Designing an antibody against a charged helical surface

Acidic and basic side chains lie close together on the helices of this target, an HTH cro/C1-type domain-containing protein from Actinomycetes. A binder has to fit that mixed surface while competing with water for its polar groups.

Target sequence: MDDEMERRIGIAIRQWRIDAGLSQDELADRASLSRSAVQALETGRGSRLATLIRVLRALDRADALDALAPRTGPSPIEQLAAQRRADRRTSRAPRVGRRG

Starting antibody Fv: VH: EVQLQQSGAELVRPGALVKLSCKASGFTYTDPVFHWVKQRPEQGLEWIGWIVTVTGKTIYDPRFRGKASITADTSSNTAYLQLSSLTSEDAAVYYCATGDGSDGVLLIYWGQGTTLTVSA VL: DIQMTQSPSSLFASLGGKVTITCKASQDISKSVAWFQHKPGKGPRLLIHYTSKLAPGIPSRFSGSGSGRDYSFSISNLEPEDIATYYCLQSYAGRTFGGGTKLEIK

The two are predicted to dock like this:
Amino acid sequence: MDDEMERRIGIAIRQWRIDAGLSQDELADRASLSRSAVQALETGRGSRLATLIRVLRALDRADALDALAPRTGPSPIEQLAAQRRADRRTSRAPRVGRRG
Amino acid sequence: EVQLQQSGAELVRPGALVKLSCKASGFTYTDPVFHWVKQRPEQGLEWIGWIVTVTGKTIYDPRFRGKASITADTSSNTAYLQLSSLTSEDAAVYYCATGDGSDGVLLIYWGQGTTLTVSA
Amino acid sequence: DIQMTQSPSSLFASLGGKVTITCKASQDISKSVAWFQHKPGKGPRLLIHYTSKLAPGIPSRFSGSGSGRDYSFSISNLEPEDIATYYCLQSYAGRTFGGGTKLEIK
């Protein structure tokens, strides 16, 4: 249900705001929104797409939109595997000084 | 109406450990944040840290790391402040505070305070 | 870590008068400041949050303003019940109280 999905988004926004230590007024100002617009988003009472995007940017969570992008590169699992291979190479022989 | 009831006064020895409690009632929301604040008569108010009860995440002022530990029991709506390795500098009144359902990060509702005395 | 320098440390004022207390942050805190009243034997009371927003039940004779690093708090039409210590609090990164201002009224 669309209402259920808006509620789930609102719960995530509210939790991210609290984890950042921000009041609703503080988030609203950072996002160039009214406090009532932030409140409506957090409670799932219908919001414009632009409101969601402004809030995500203000929370430094624009990365939450990456799941909507069509896949054109390696999957997250493939990226994690590549990172683990890179980490193994860099962690095996500590070197004196900075080195590329 | 949110009400915060803190545990009673404590008299403890240097080097000891104490655990203070703050029980909340009148909540209509599930994600409260509890703050702890220290007050010494000559030193004013100092924010110790907070706990987000739904996630268990804590944040501390750097001056209280290694001294304070904040926990919560969601089943009893109780937050705790544990202070370790007590010295005379820890003698103070300790307050808990919380926001409301709209703005949990604010310090709107306050407990009555718990006096901690440290003596040999 | 953000420091809050509150001035003055103490004030004397007359009934019916006006006082202003200031806090200067060590960096821009984007209006993330609150003001509290603290009386002996009681928990602090939130008066103002987010620079200028009155907490519920707080009369409009309390006010706040400021931006950037510089913030002010004022009480007009002073009453005997305003005898207290007042604190600013920044909430931009963590939480830090100012040093407090003790207000006495003649």

Binder residues are marked HC (heavy chain) or LC (light chain) and numbered sequentially along each chain; residues without a chain label belong to the target. Every structure and binding outcome here is a computational prediction, not a measurement. The starting design is the current lead until a variant outranks it.

What does LC Y92D, in CDR-L3, do? Result: the ranking is about the same. The tyrosine only grazes Arg30, whereas aspartate forms a salt bridge with it. Meanwhile HC Ser102 loses its backbone hydrogen bond to Arg17, perhaps offsetting the gain. The swap is not kept.

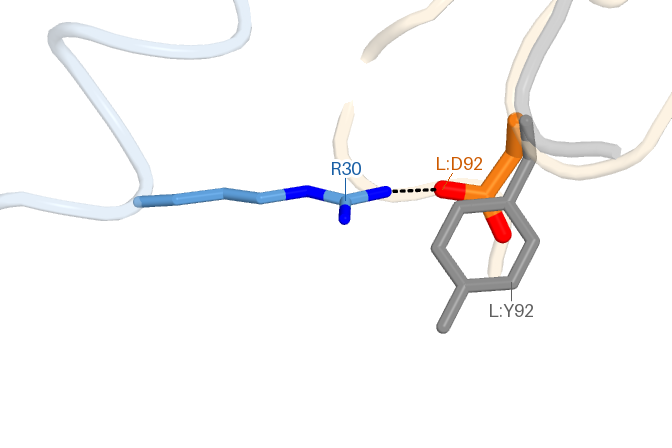
LC Y92D beside Arg30, with the old side chain gray, the new one orange and target residues blue. Dashes in these pictures mark polar contacts in a single prediction; the discussion ignores those that don't recur across predictions.

How does LC S32K fare in CDR-L1? Result: it ranks worse and is dropped. Serine hydrogen-bonds to Glu26. Lysine still rests against Glu26 but loses that bond and brings positive charge near Arg30, a likely source of repulsion. The salt bridge from LC Lys53 to Asp25 also disappears.

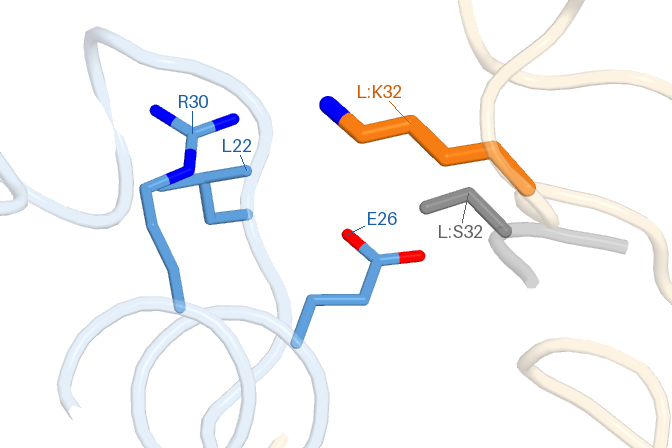
LC S32K with Leu22, Glu26 and Arg30.

What happens with HC S102T/V105P in CDR-H3? Result: predicted affinity rises, and this variant becomes the current lead. Threonine keeps the backbone hydrogen bond to Arg17 and trades the one to Gln24 for packing. Proline retains valine's contacts with Ile18 and Gly21 while shifting from Ser23 to Leu22. Elsewhere, HC Thr55 gains a hydrogen bond to Asp19. A stiffer loop may help, but neither swap can be credited alone.

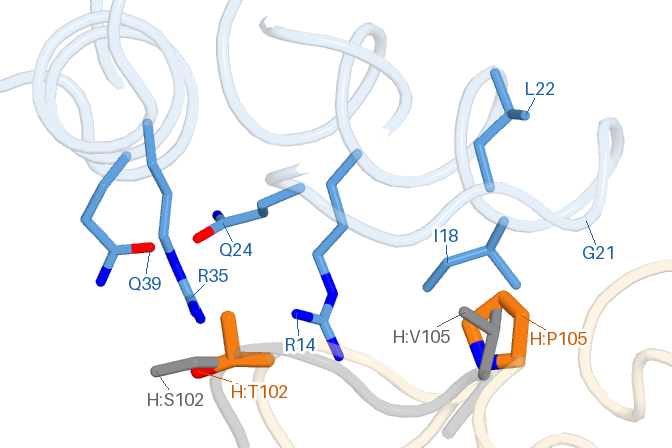
HC S102T/V105P with target residues including Ile18, Gly21, Leu22 and Gln24.

Where does HC Y29H, in CDR-H1, land? Result: it ranks far worse and is discarded. Tyrosine scarcely reaches Arg14, and histidine makes no lasting contact, which hardly explains such a drop. However, HC Thr55 and HC Lys57 both lose hydrogen bonds to Asp19, so the tyrosine may support the neighbouring loops.

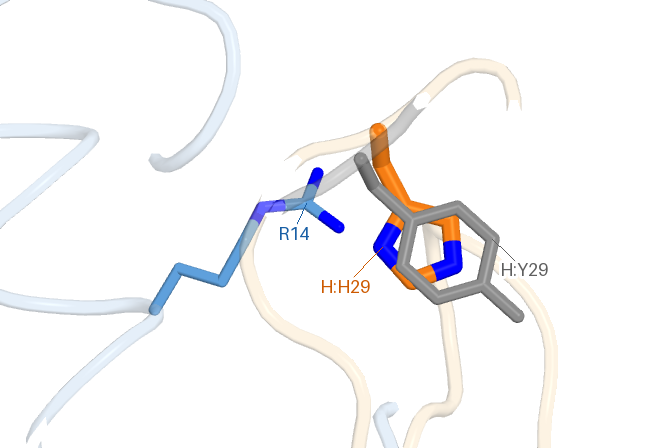
HC Y29H near Arg14.

What follows from pairing HC D103N in CDR-H3 with LC H49S in the framework? Result: predicted affinity falls steeply, and neither is kept. The aspartate forms salt bridges with Arg17 and Arg35 and hydrogen-bonds to the Gln24 backbone; neutral asparagine merely brushes Ser23. The histidine has only a marginal contact with Asp25 to lose. The missing charge is the likelier cause, though the pair cannot prove it.

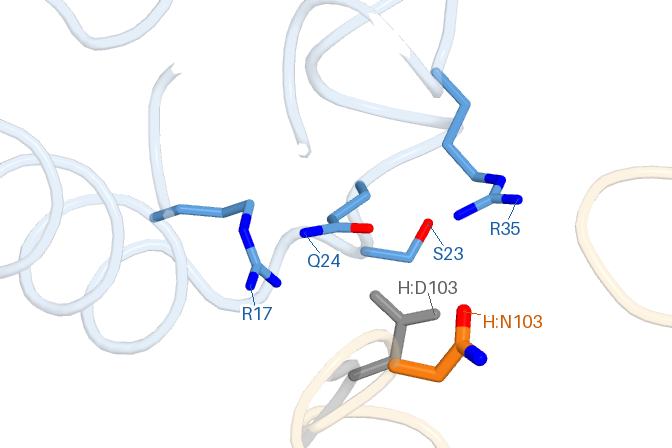
HC D103N with Arg17, Ser23, Gln24 and Arg35.

How does CDR-H3 respond to HC G104P? Result: the variant ranks better and takes over as the current lead. Glycine has no stable contact, while the proline ring lies against Arg14 and Ile18. HC Asp31 also reaches Ile18, although packing on Leu22 and Ser23 is lost. Added nonpolar contact and a less flexible backbone are both plausible reasons.

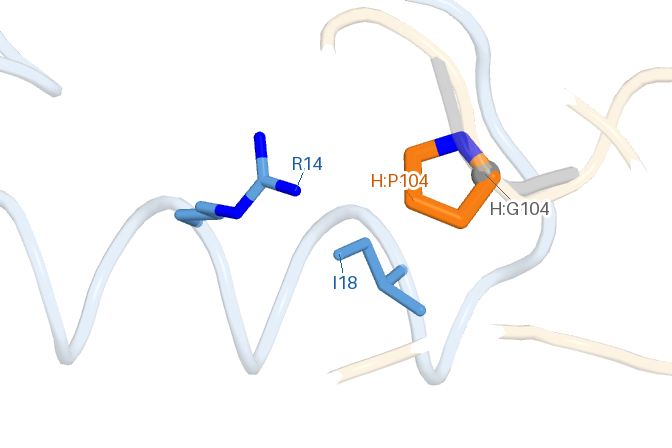
HC G104P with Arg14 and Ile18.

What is the effect of LC Y50F in CDR-L2? Result: predicted affinity rises, making this the current lead. Removing the hydroxyl costs a hydrogen bond to Asp29, but the ring still covers Asp25, Glu26 and Asp29. HC Leu106 regains Ser23, and LC Ser32 exchanges its hydrogen bond to Glu26 for packing. The hydroxyl's bond may not have repaid the cost of displacing water.

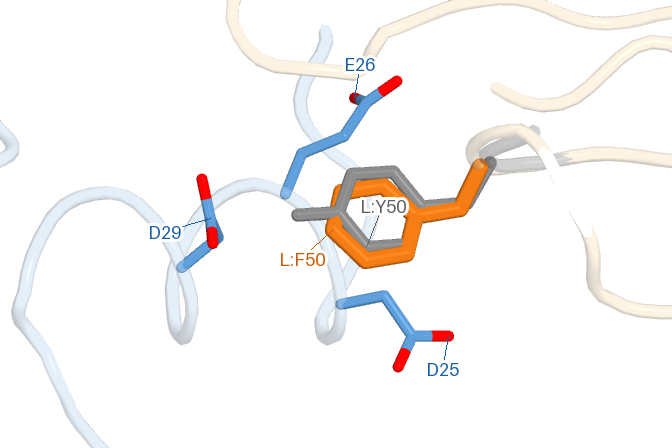
LC Y50F with Asp25, Glu26 and Asp29.

What about HC K57N in CDR-H2 together with LC Y92W? Result: the ranking barely moves, so the current lead stays. Lysine packs against Asp19 and hydrogen-bonds to its backbone, while asparagine hardly reaches it. Tryptophan repeats the packing and backbone hydrogen bond that tyrosine now makes with Arg30, and LC Ser30 gains a bond to Asp29. Losses and gains may cancel.

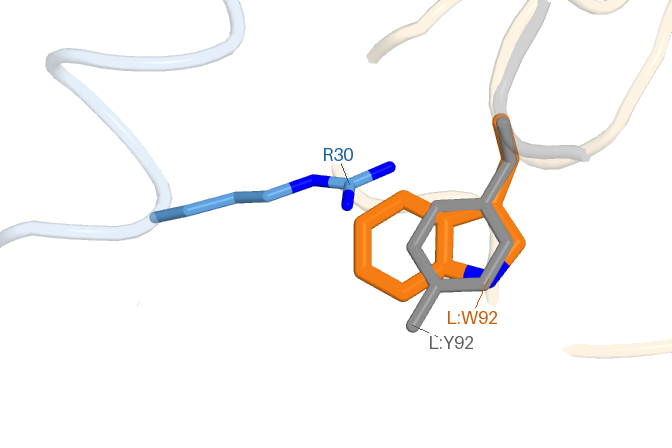
LC Y92W beside Arg30.

How does LC S32D compare? Result: it ranks worse and is set aside. Aspartate gains a salt bridge to Arg30 but presses its charge against Glu26, where serine sits without conflict. Together with the lysine variant, this suggests that either charge at this position meets a neighbour that repels it.

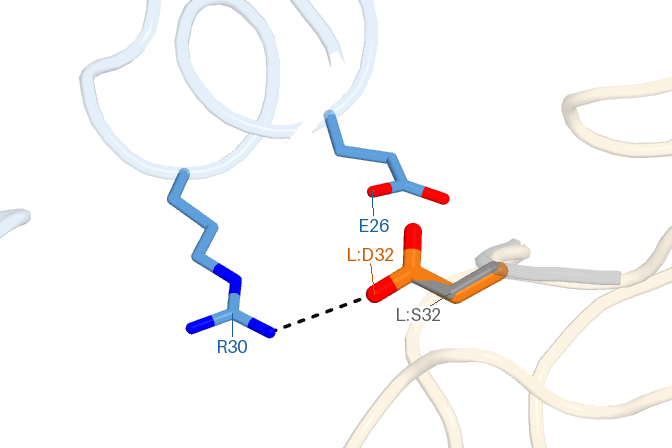
LC S32D with Glu26 and Arg30.

What does HC T102Q change? Result: predicted affinity holds steady, and threonine stays. Glutamine makes the same backbone hydrogen bond to Arg17 and the same packing against Gln24. A bond made through the backbone can survive a change of side chain, which may explain the tolerance.

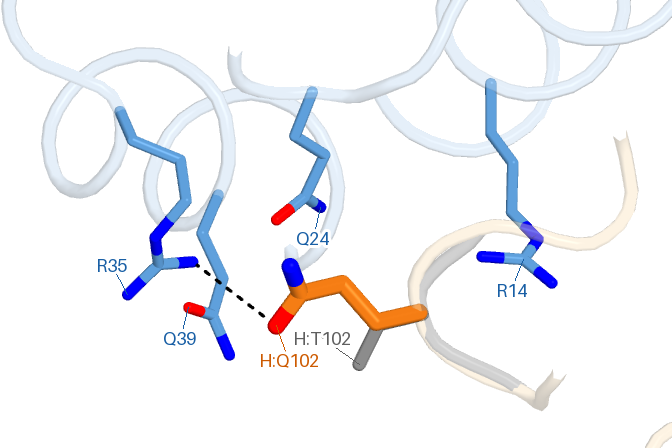
HC T102Q with Arg14, Gln24, Arg35 and Gln39.

What does LC Y92D do in the current lead? Result: it ranks about level and is not adopted. Aspartate preserves the backbone hydrogen bond to Arg30 and replaces ring packing with a salt bridge. The two ways of meeting this arginine appear roughly equivalent.

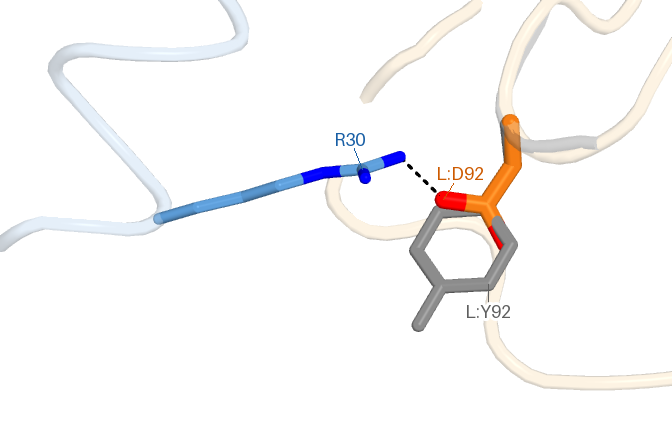
LC Y92D next to Arg30.

How does LC S91A/R95Y play out in CDR-L3? Result: predicted affinity falls, and both are dropped. Serine hydrogen-bonds to Glu26 and arginine to the Gly21 backbone, but their replacements make only glancing contact. LC Tyr92 also loses its bond to Arg30. A restored bond from LC Ser32 to Glu26 apparently cannot compensate, and the cost cannot be assigned to either swap.

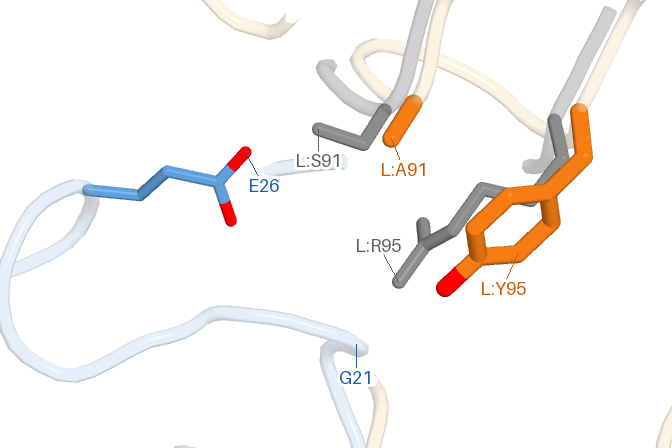
LC S91A/R95Y with Gly21 and Glu26.

What comes of HC K57R/P105I? Result: the variant ranks worse, leaving the current lead in place. Arginine stays against Asp19 but lacks lysine's hydrogen bond to its backbone. Isoleucine touches Gly21 and Ser23, giving up proline's hold on Ile18 and Leu22, and HC Trp50 loses Ala20. Either swap could contribute.

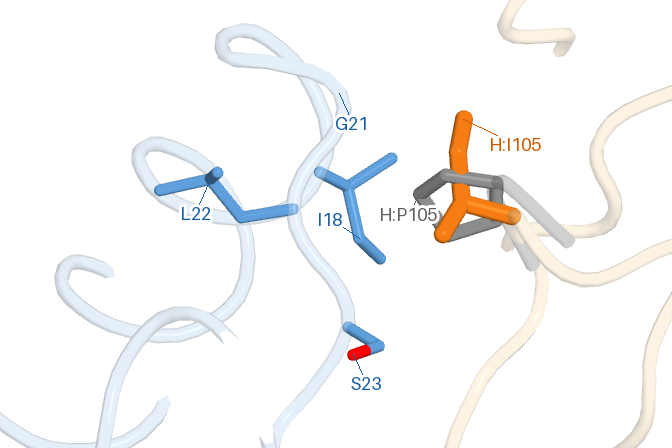
HC P105I with Ile18, Gly21, Leu22 and Ser23.

And what of HC K57Y/P105E? Result: predicted affinity falls sharply, and the pair is rejected. Tyrosine likewise touches Asp19 without the hydrogen bond. Glutamate gains a salt bridge to Arg17 and a bond to the Ser23 backbone, yet leaves Ile18, while HC Trp50, HC Leu106 and LC Ser32 all lose packing. The new polar contacts may come at the expense of overall fit.

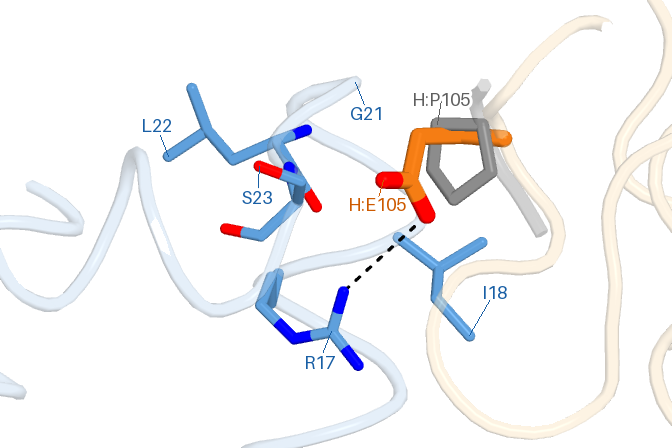
HC P105E with Arg17, Ile18, Gly21, Leu22 and Ser23.

How does HC P105W do by itself? Result: it ranks far worse and is not kept. Proline nestles against Ile18, Gly21 and Leu22, but the prediction cannot place the tryptophan variant reliably, so its contacts are unknown. The large ring may simply not fit.

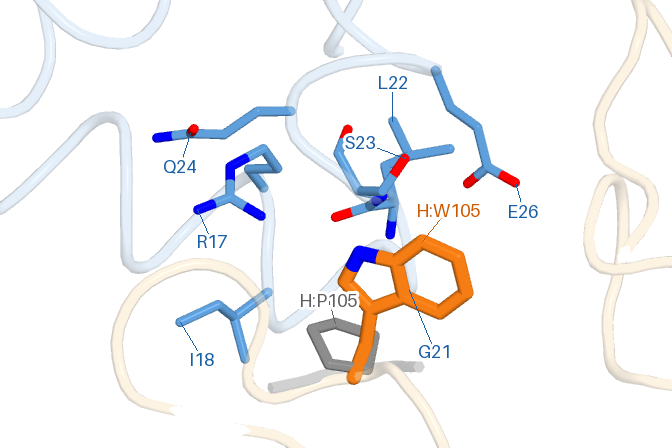
HC P105W with target residues including Ile18, Gly21 and Leu22.

Where does the framework swap LC H49I rank? Result: about even with the current lead, which stays. Histidine skims Asp25, and isoleucine makes no persistent contact. This tolerance points toward HC D103N as the source of the earlier paired loss, although both the substitution and the background differ.

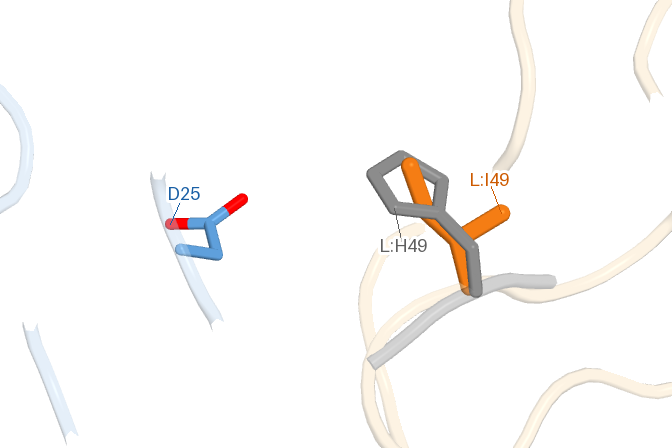
LC H49I near Asp25.

What does HC T55N do in CDR-H2? Result: predicted affinity is essentially unchanged, and threonine is retained. Asparagine keeps the hydrogen bond to Asp19 but loses packing against Gln15 and Asp19, and HC Lys57 loses its bond to the Asp19 backbone. The preserved side-chain bond may be enough here.

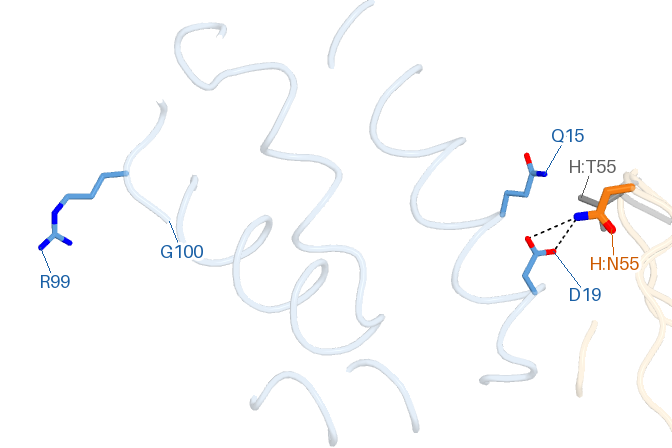
HC T55N with target residues including Gln15 and Asp19.

The best design overall carries HC S102T/G104P/V105P and LC Y50F. It ranks far better than the start, and its interface is predicted with confidence.

Final sequence: VH: EVQLQQSGAELVRPGALVKLSCKASGFTYTDPVFHWVKQRPEQGLEWIGWIVTVTGKTIYDPRFRGKASITADTSSNTAYLQLSSLTSEDAAVYYCATGDGTDPPLLIYWGQGTTLTVSA VL: DIQMTQSPSSLFASLGGKVTITCKASQDISKSVAWFQHKPGKGPRLLIHFTSKLAPGIPSRFSGSGSGRDYSFSISNLEPEDIATYYCLQSYAGRTFGGGTKLEIK

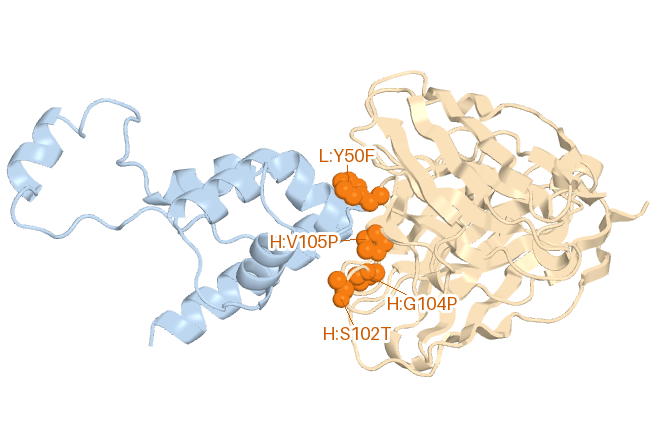
The final complex, with the target pale blue, the binder pale orange and side chains that differ from the start as orange spheres.

The predictions favor a compact, probably rigid CDR-H3, with prolines at HC 104 and 105 covering Arg14, Ile18, Gly21 and Leu22. Beside them, HC 103 appears to need an acid facing Arg17, while HC 102 accepts threonine or glutamine. HC Asp31 pairs with Arg14, and HC 55 offers Asp19 a hydrogen bond through threonine or asparagine. HC Tyr29 is worth preserving despite its slight contact.

On the light chain, the predictions favor phenylalanine at LC 50 across Asp25, Glu26 and Asp29, and a small neutral residue at LC 32. They support keeping LC Ser91 and LC Arg95 together as hydrogen-bond partners for Glu26 and Gly21, while LC 49 and LC 92 are more permissive. Avoid either charge at LC 32, and bulk or probably charge at HC 105. No variant that adds a salt bridge at a swapped position ranks better here, so judge each new charge by all of its neighbours.